Biochemist: What surface does the binder cover on this bacterial DUF985 domain-containing protein?

Structural biologist: A patch of loops, with some strand and helical residues, which the 84-residue minibinder meets mainly through its second and third helices. The structures and binding effects, however plausible, are all computed rather than measured.

Biochemist: The target sequence is MLDAEYFIEKLGLEPHIEGGYCKELYQNSRRFDDRPISSTIYYLLKSGQVSKFHRLKSDELWFYHCGSPMLVHEINSAGELSTTRLGLRVEHGYQPQILVSGDTVFGAEVAETDSFCLVSCMVSPGFDYRDFELFSSEALSRIFPQHQTLIRRLNGIWEK

The starting binder is DEEEDERFDKAIKRAEELYEEAKKEYEEFKEKHGDDKEKVNQLLSRQNYFFYIKKFLEYVKNAKPPNALDQLESYEEILDEFEQ

Computed backbone of the complex, before any changes:
Amino acid sequence: MLDAEYFIEKLGLEPHIEGGYCKELYQNSRRFDDRPISSTIYYLLKSGQVSKFHRLKSDELWFYHCGSPMLVHEINSAGELSTTRLGLRVEHGYQPQILVSGDTVFGAEVAETDSFCLVSCMVSPGFDYRDFELFSSEALSRIFPQHQTLIRRLNGIWEK
Amino acid sequence: DEEEDERFDKAIKRAEELYEEAKKEYEEFKEKHGDDKEKVNQLLSRQNYFFYIKKFLEYVKNAKPPNALDQLESYEEILDEFEQ
Repeated sequence: MLDAEYFIEKLGLEPHIEGGYCKELYQNSRRFDDRPISSTIYYLLKSGQVSKFHRLKSDELWFYHCGSPMLVHEINSAGELSTTRLGLRVEHGYQPQILVSGDTVFGAEVAETDSFCLVSCMVSPGFDYRDFELFSSEALSRIFPQHQTLIRRLNGIWEK
Repeated sequence: DEEEDERFDKAIKRAEELYEEAKKEYEEFKEKHGDDKEKVNQLLSRQNYFFYIKKFLEYVKNAKPPNALDQLESYEEILDEFEQ
């Protein structure tokens, strides 16, 4: 049976700071502004895990592979929330590939219970920790108070 | 400088302490209530979050990018939130 643990073990995925598991597959050897012009990862989330709201300077493409659909939440600079369903059921409005533009606050979660989602992500320019922004739930809620419930779910403190 | 490095070292230690606490919570909850898979996954994610925050703080301390202090402040705010 192909489950989350199968892919974590066989693909050698490791924990990621924003949440879930990842492994870098590729960095383009050419450089732009002292960074690879692109890089890619595998990324896996289990049900109950989230990709916390974060922001990059780079564009990030998400490519669905298998499992549950993933919900990708984006908050633009005007504070508008959009949620895209990453998955194969295009007749239901799902998209197998999505773009998160640079400078967008975004996060993700698995749509179904008792499941997981495996994707690939490509960032261009390639990932660099200098551009990676992570937020406390309180700080992000001060910027976007209208989305406090979602921000707390992704970035917040669970009841102990 | 030395003051800056001490501030990073303090944050790294705070992250390590939160990691050890989260690890204990995860292991105990999984032992007692392992059939609650979503809660198990949430606790594992919290454990991994602090583990990775520690590693990222170590990276930023050693690399000293131009925005190192801004990143440190953001991580300190996150740590503050979980220590309350």

Each trial mutates the current lead, initially that binder. Which is predicted to bind more tightly, the start or L44E?

Structural biologist: L44E, by far, and it becomes the current lead. On helix 2, leucine only grazes target Y21 and Q49. Glutamate hydrogen-bonds to Y21 and forms a salt bridge with target K46, probably suiting these polar neighbours better.

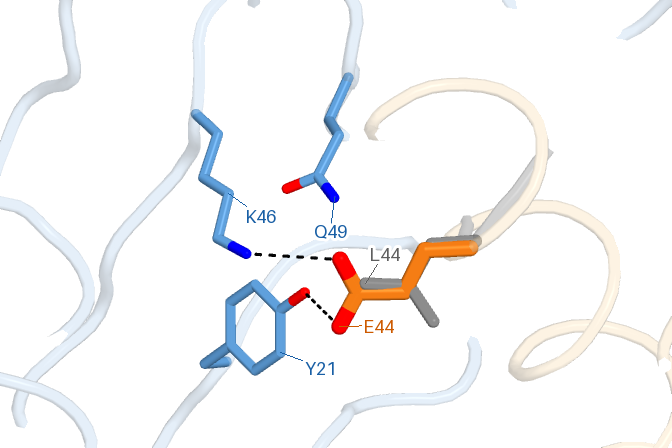
L44E beside target Y21, K46 and Q49, with the old side chain gray, the new one orange and target residues blue. These views use one predicted model apiece and draw its polar contacts as dashes; the description keeps to bonds found in a majority of the models.

Biochemist: Would N48V hurt the binder's predicted grip?

Structural biologist: Yes, severely. Both side chains rest against target P15, but nearby contacts shift, and binder I53 leaves target I17. A residue branched close to the backbone may sit poorly in helix 2.

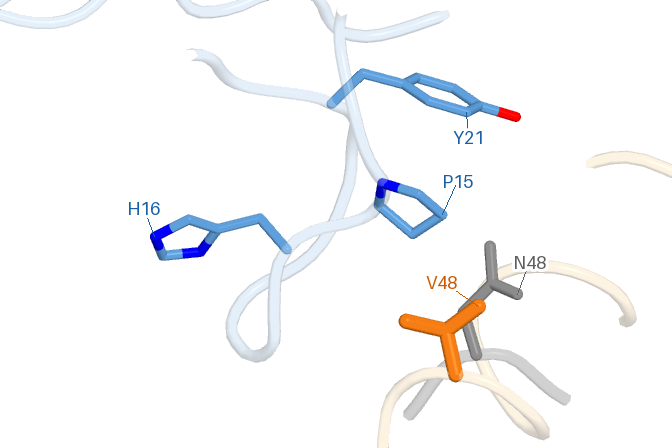
N48V with target P15, H16 and Y21.

Biochemist: How does Q71M affect the computed favourability of binding?

Structural biologist: It goes up, so Q71M joins the current lead. This helix 3 glutamine hydrogen-bonds to the backbone of target Y129, whereas methionine lies against both Y129 and R130. Nonpolar contact seems worth more here than that bond.

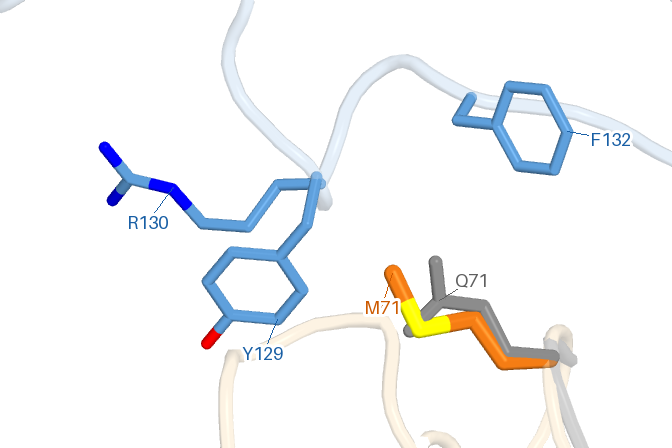
Q71M with target Y129, R130 and F132.

Biochemist: Is predicted binding preserved, improved or reduced by R46K?

Structural biologist: Preserved, and the current lead stays. The helix 2 arginine touches target W158 but sits near the like charge of target K160. Lysine makes no lasting contact, so lost packing and relieved repulsion may cancel.

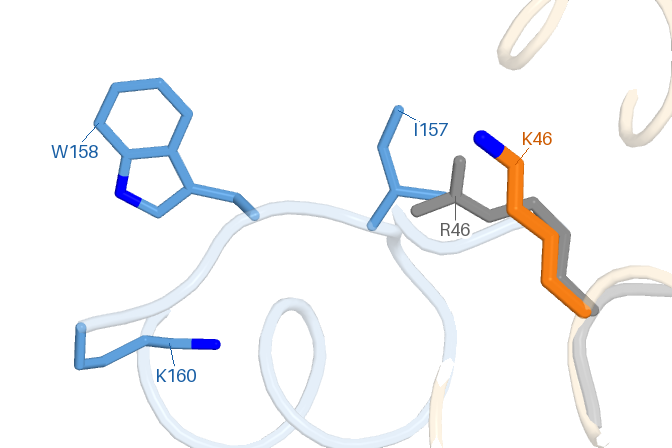
R46K with target I157, W158 and K160.

Biochemist: Would Y49F be expected to raise or lower binding?

Structural biologist: Neither, so it is not kept. Either ring reaches from helix 2 to target I17, K52 and L134, suggesting that the hydroxyl adds little.

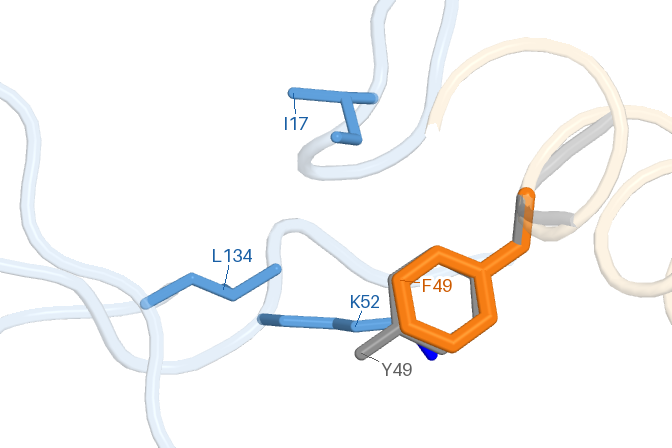
Y49F with target I17, K52 and L134.

Biochemist: Is E44F/E81M predicted to be a tighter or looser binder?

Structural biologist: Much looser, with no reliable placement on the target, so I cannot describe new contacts. Phenylalanine cannot reproduce E44's polar bonds, nor methionine those from E81, on helix 3, to target S137 and the E138 backbone. Either loss could be responsible.

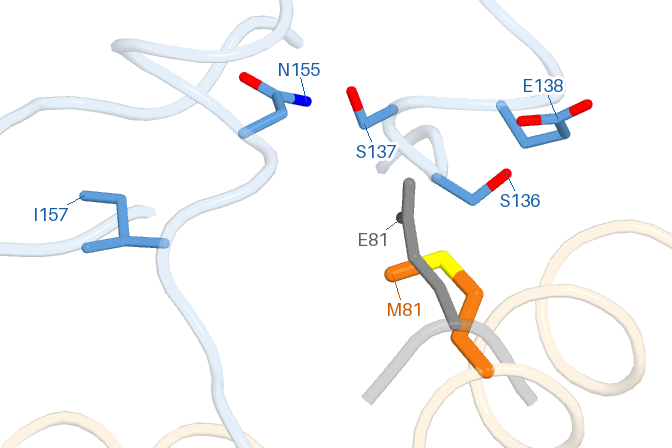
E81M with target S136, S137, E138, N155 and I157.

Biochemist: Which should bind more tightly in the model, N41S/E77Y or the current lead?

Structural biologist: The current lead, by a wide margin. At 41, on helix 2, serine still touches target K46 and Q49 but lacks asparagine's hydrogen bond to the target S47 backbone. Position 77, on helix 3, only brushes the target either way. I suspect the missing bond, though neither mutation appears alone.

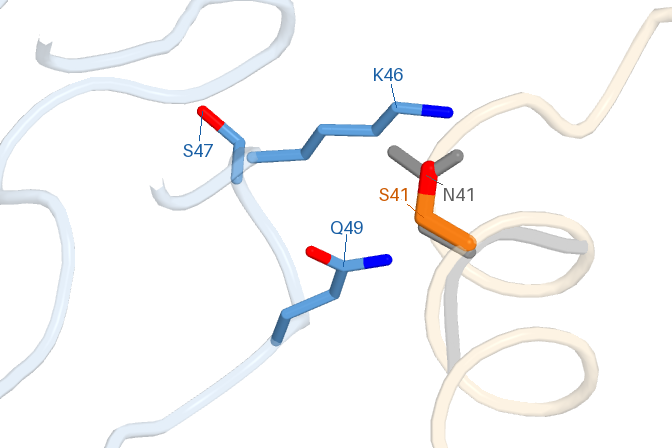
N41S with target K46, S47 and Q49.

Biochemist: Would N48W weaken the modelled interaction?

Structural biologist: Yes, though less than valine does. Tryptophan also meets target P15 without finding another partner, and binder Y75 loses target I17. Both replacements are more hydrophobic, so a small polar residue may fit best, but the contacts do not show why.

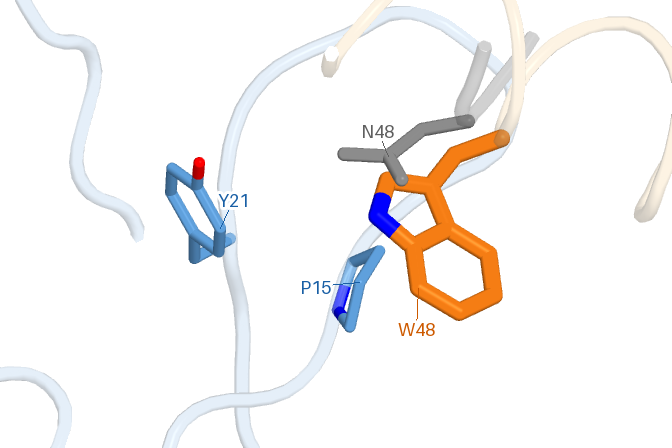
N48W with target P15 and Y21.

Biochemist: What does M71V/E77T do to the predicted favourability of binding?

Structural biologist: It drops sharply. Valine loses methionine's hold on target Y129 and R130, probably for lack of reach. Threonine at 77 remains peripheral, and binder E81 loses a hydrogen bond to target S137. Position 71 is the likelier cause, but the pair cannot establish that.

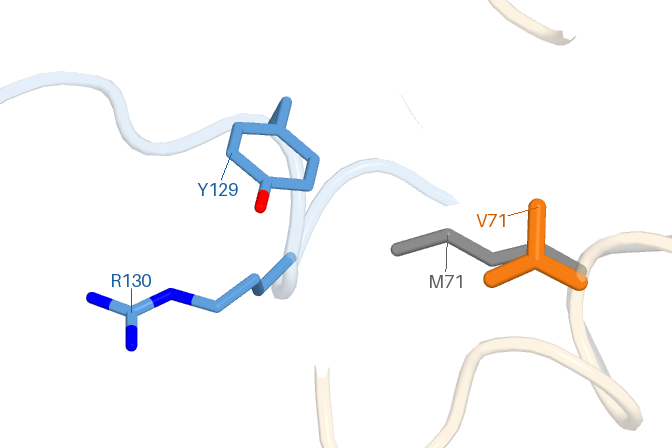
M71V with target Y129 and R130.

Biochemist: With N41D/S45D, is computed binding preserved, improved or reduced?

Structural biologist: Greatly reduced. Binder D41 gains a salt bridge with target K46 but gives up the bond to the S47 backbone. One helical turn along, D45 keeps serine's contact with target Q49, reaches W158 and hydrogen-bonds to the G20 backbone. Despite these gains, binder Y49 loses target L134, and M71 loses target R130. Crowding acids around binder E44 may be costly.

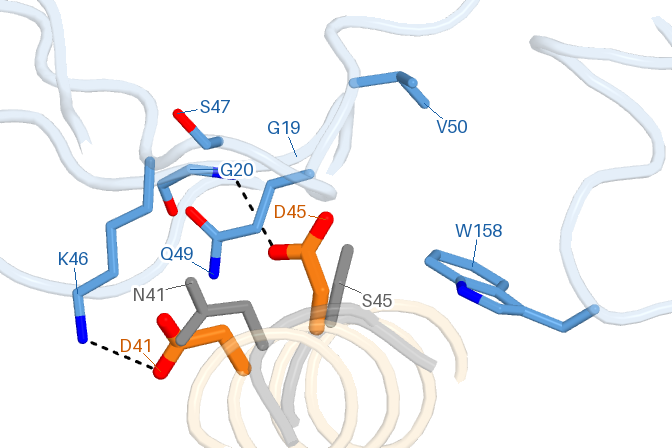
N41D/S45D with target G19, G20, K46, S47, Q49, V50 and W158.

Biochemist: Would you expect L43A/S45Q to raise or lower binding?

Structural biologist: Raise it, most likely, and both mutations enter the current lead. Alanine touches target W158, where leucine has no persistent contact. Glutamine retains target Q49, adds G19 and hydrogen-bonds to the V50 backbone. Binder F29 and Q42 also gain interactions with W158. A smaller residue may let that ring settle in while a longer one reaches the backbone, but the credit cannot be divided.

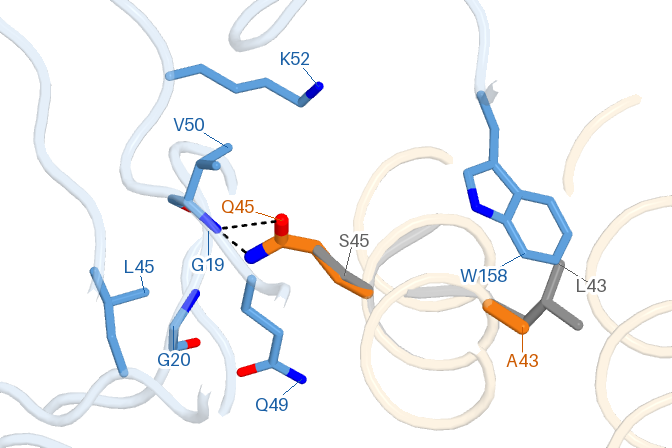
L43A/S45Q with target G19, G20, L45, Q49, V50, K52 and W158.

Biochemist: Is E38A/E44F tighter or looser in the predictions?

Structural biologist: Far looser. On helix 2, alanine gives up glutamate's packing against target S47 and T113, merely skimming S47 and G48. Phenylalanine lies against target P15 and Y21, without E44's hydrogen bond or salt bridge. That fits a preference for glutamate at 44, although E38A may contribute.

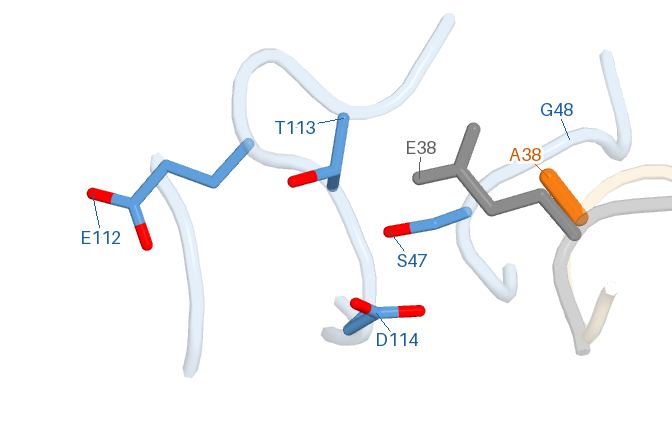
E38A with target S47, G48, E112, T113 and D114.

Biochemist: Between I78L and the current lead, which has the higher predicted affinity?

Structural biologist: The current lead. Both isomers reach from helix 3 to target L134, F135 and S136. With leucine, however, binder Y75 loses L134 and binder E81 loses a hydrogen bond to target S137. Isoleucine's shape may seat its neighbours better.

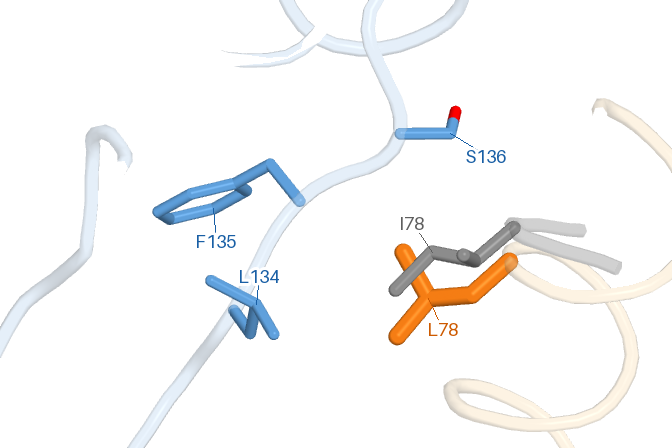
I78L with target L134, F135 and S136.

Biochemist: Would E38S/F82L be expected to loosen the grip?

Structural biologist: Yes. Serine loses target T113 and only grazes S47, G48 and D114. Near the binder's C-terminus, leucine keeps target I157 but misses G156, which phenylalanine also covers. Both side chains shrink, and either could account for the decline.

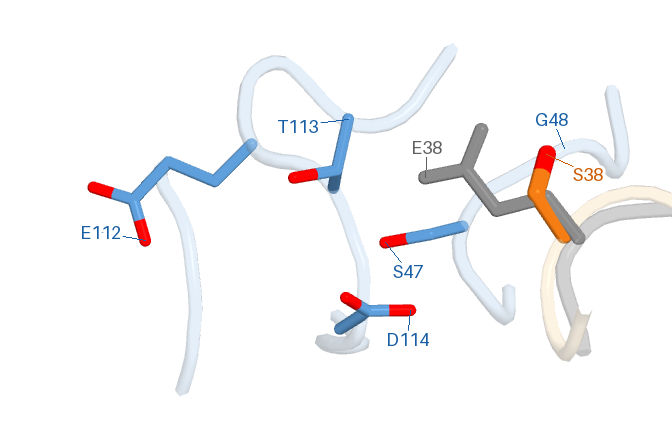
E38S with target S47, G48, E112, T113 and D114.

Biochemist: How does the computed favourability respond to K39M?

Structural biologist: It is essentially unaffected, so lysine stays. On helix 2, methionine trades lysine's hydrogen bond to the target E159 backbone for contact with W158, while still touching K160. The exchange appears about even.

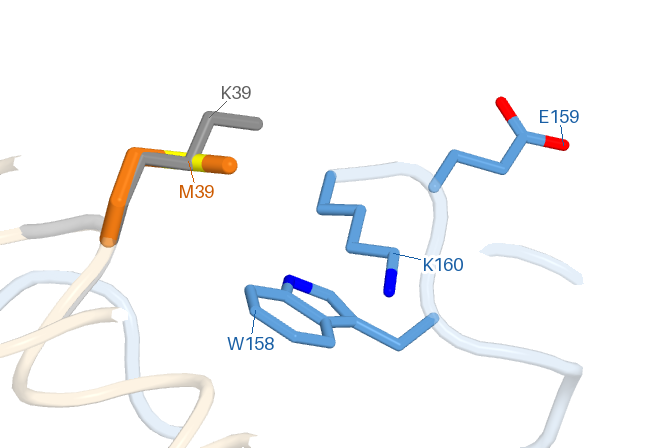
K39M with target W158, E159 and K160.

Biochemist: Which design comes out best overall?

Structural biologist: The one carrying L43A/L44E/S45Q/Q71M. It is predicted to bind far better than the start, with a confidently modelled interface.

Its sequence is DEEEDERFDKAIKRAEELYEEAKKEYEEFKEKHGDDKEKVNQAEQRQNYFFYIKKFLEYVKNAKPPNALDMLESYEEILDEFEQ

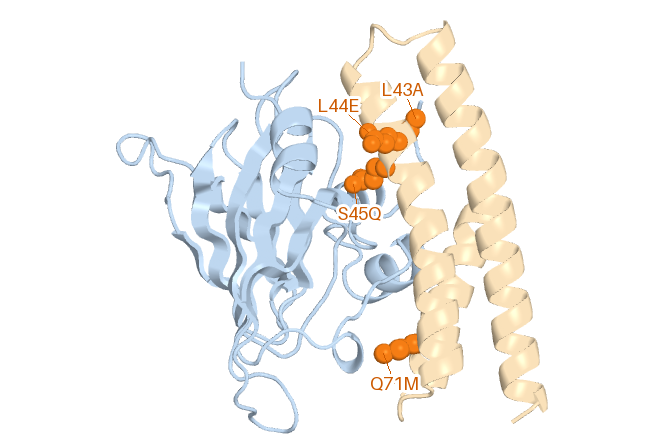
The final complex, with the target pale blue, the binder pale orange and side chains that differ from the start as orange spheres.

Biochemist: What does this target want from a binder?

Structural biologist: The predictions favor a polar stretch on helix 2: glutamate at 44 for target Y21 and K46, asparagine at 48, and glutamine at 45 together with alanine at 43. Beside it, they favor nonpolar contacts: an aromatic ring at binder 49 against target I17 and L134, methionine at 71 against target Y129 and R130, and isoleucine at 78. Binder E38, N41, E81 and F82 look worth keeping, though that evidence comes only from paired mutations.

Binder positions 39 and 46 tolerate the substitutions tried. The predictions argue against valine or tryptophan at 48, leucine at 78, hydrophobic residues at 44 and, less certainly, a short side chain at 71 or aspartates at both 41 and 45.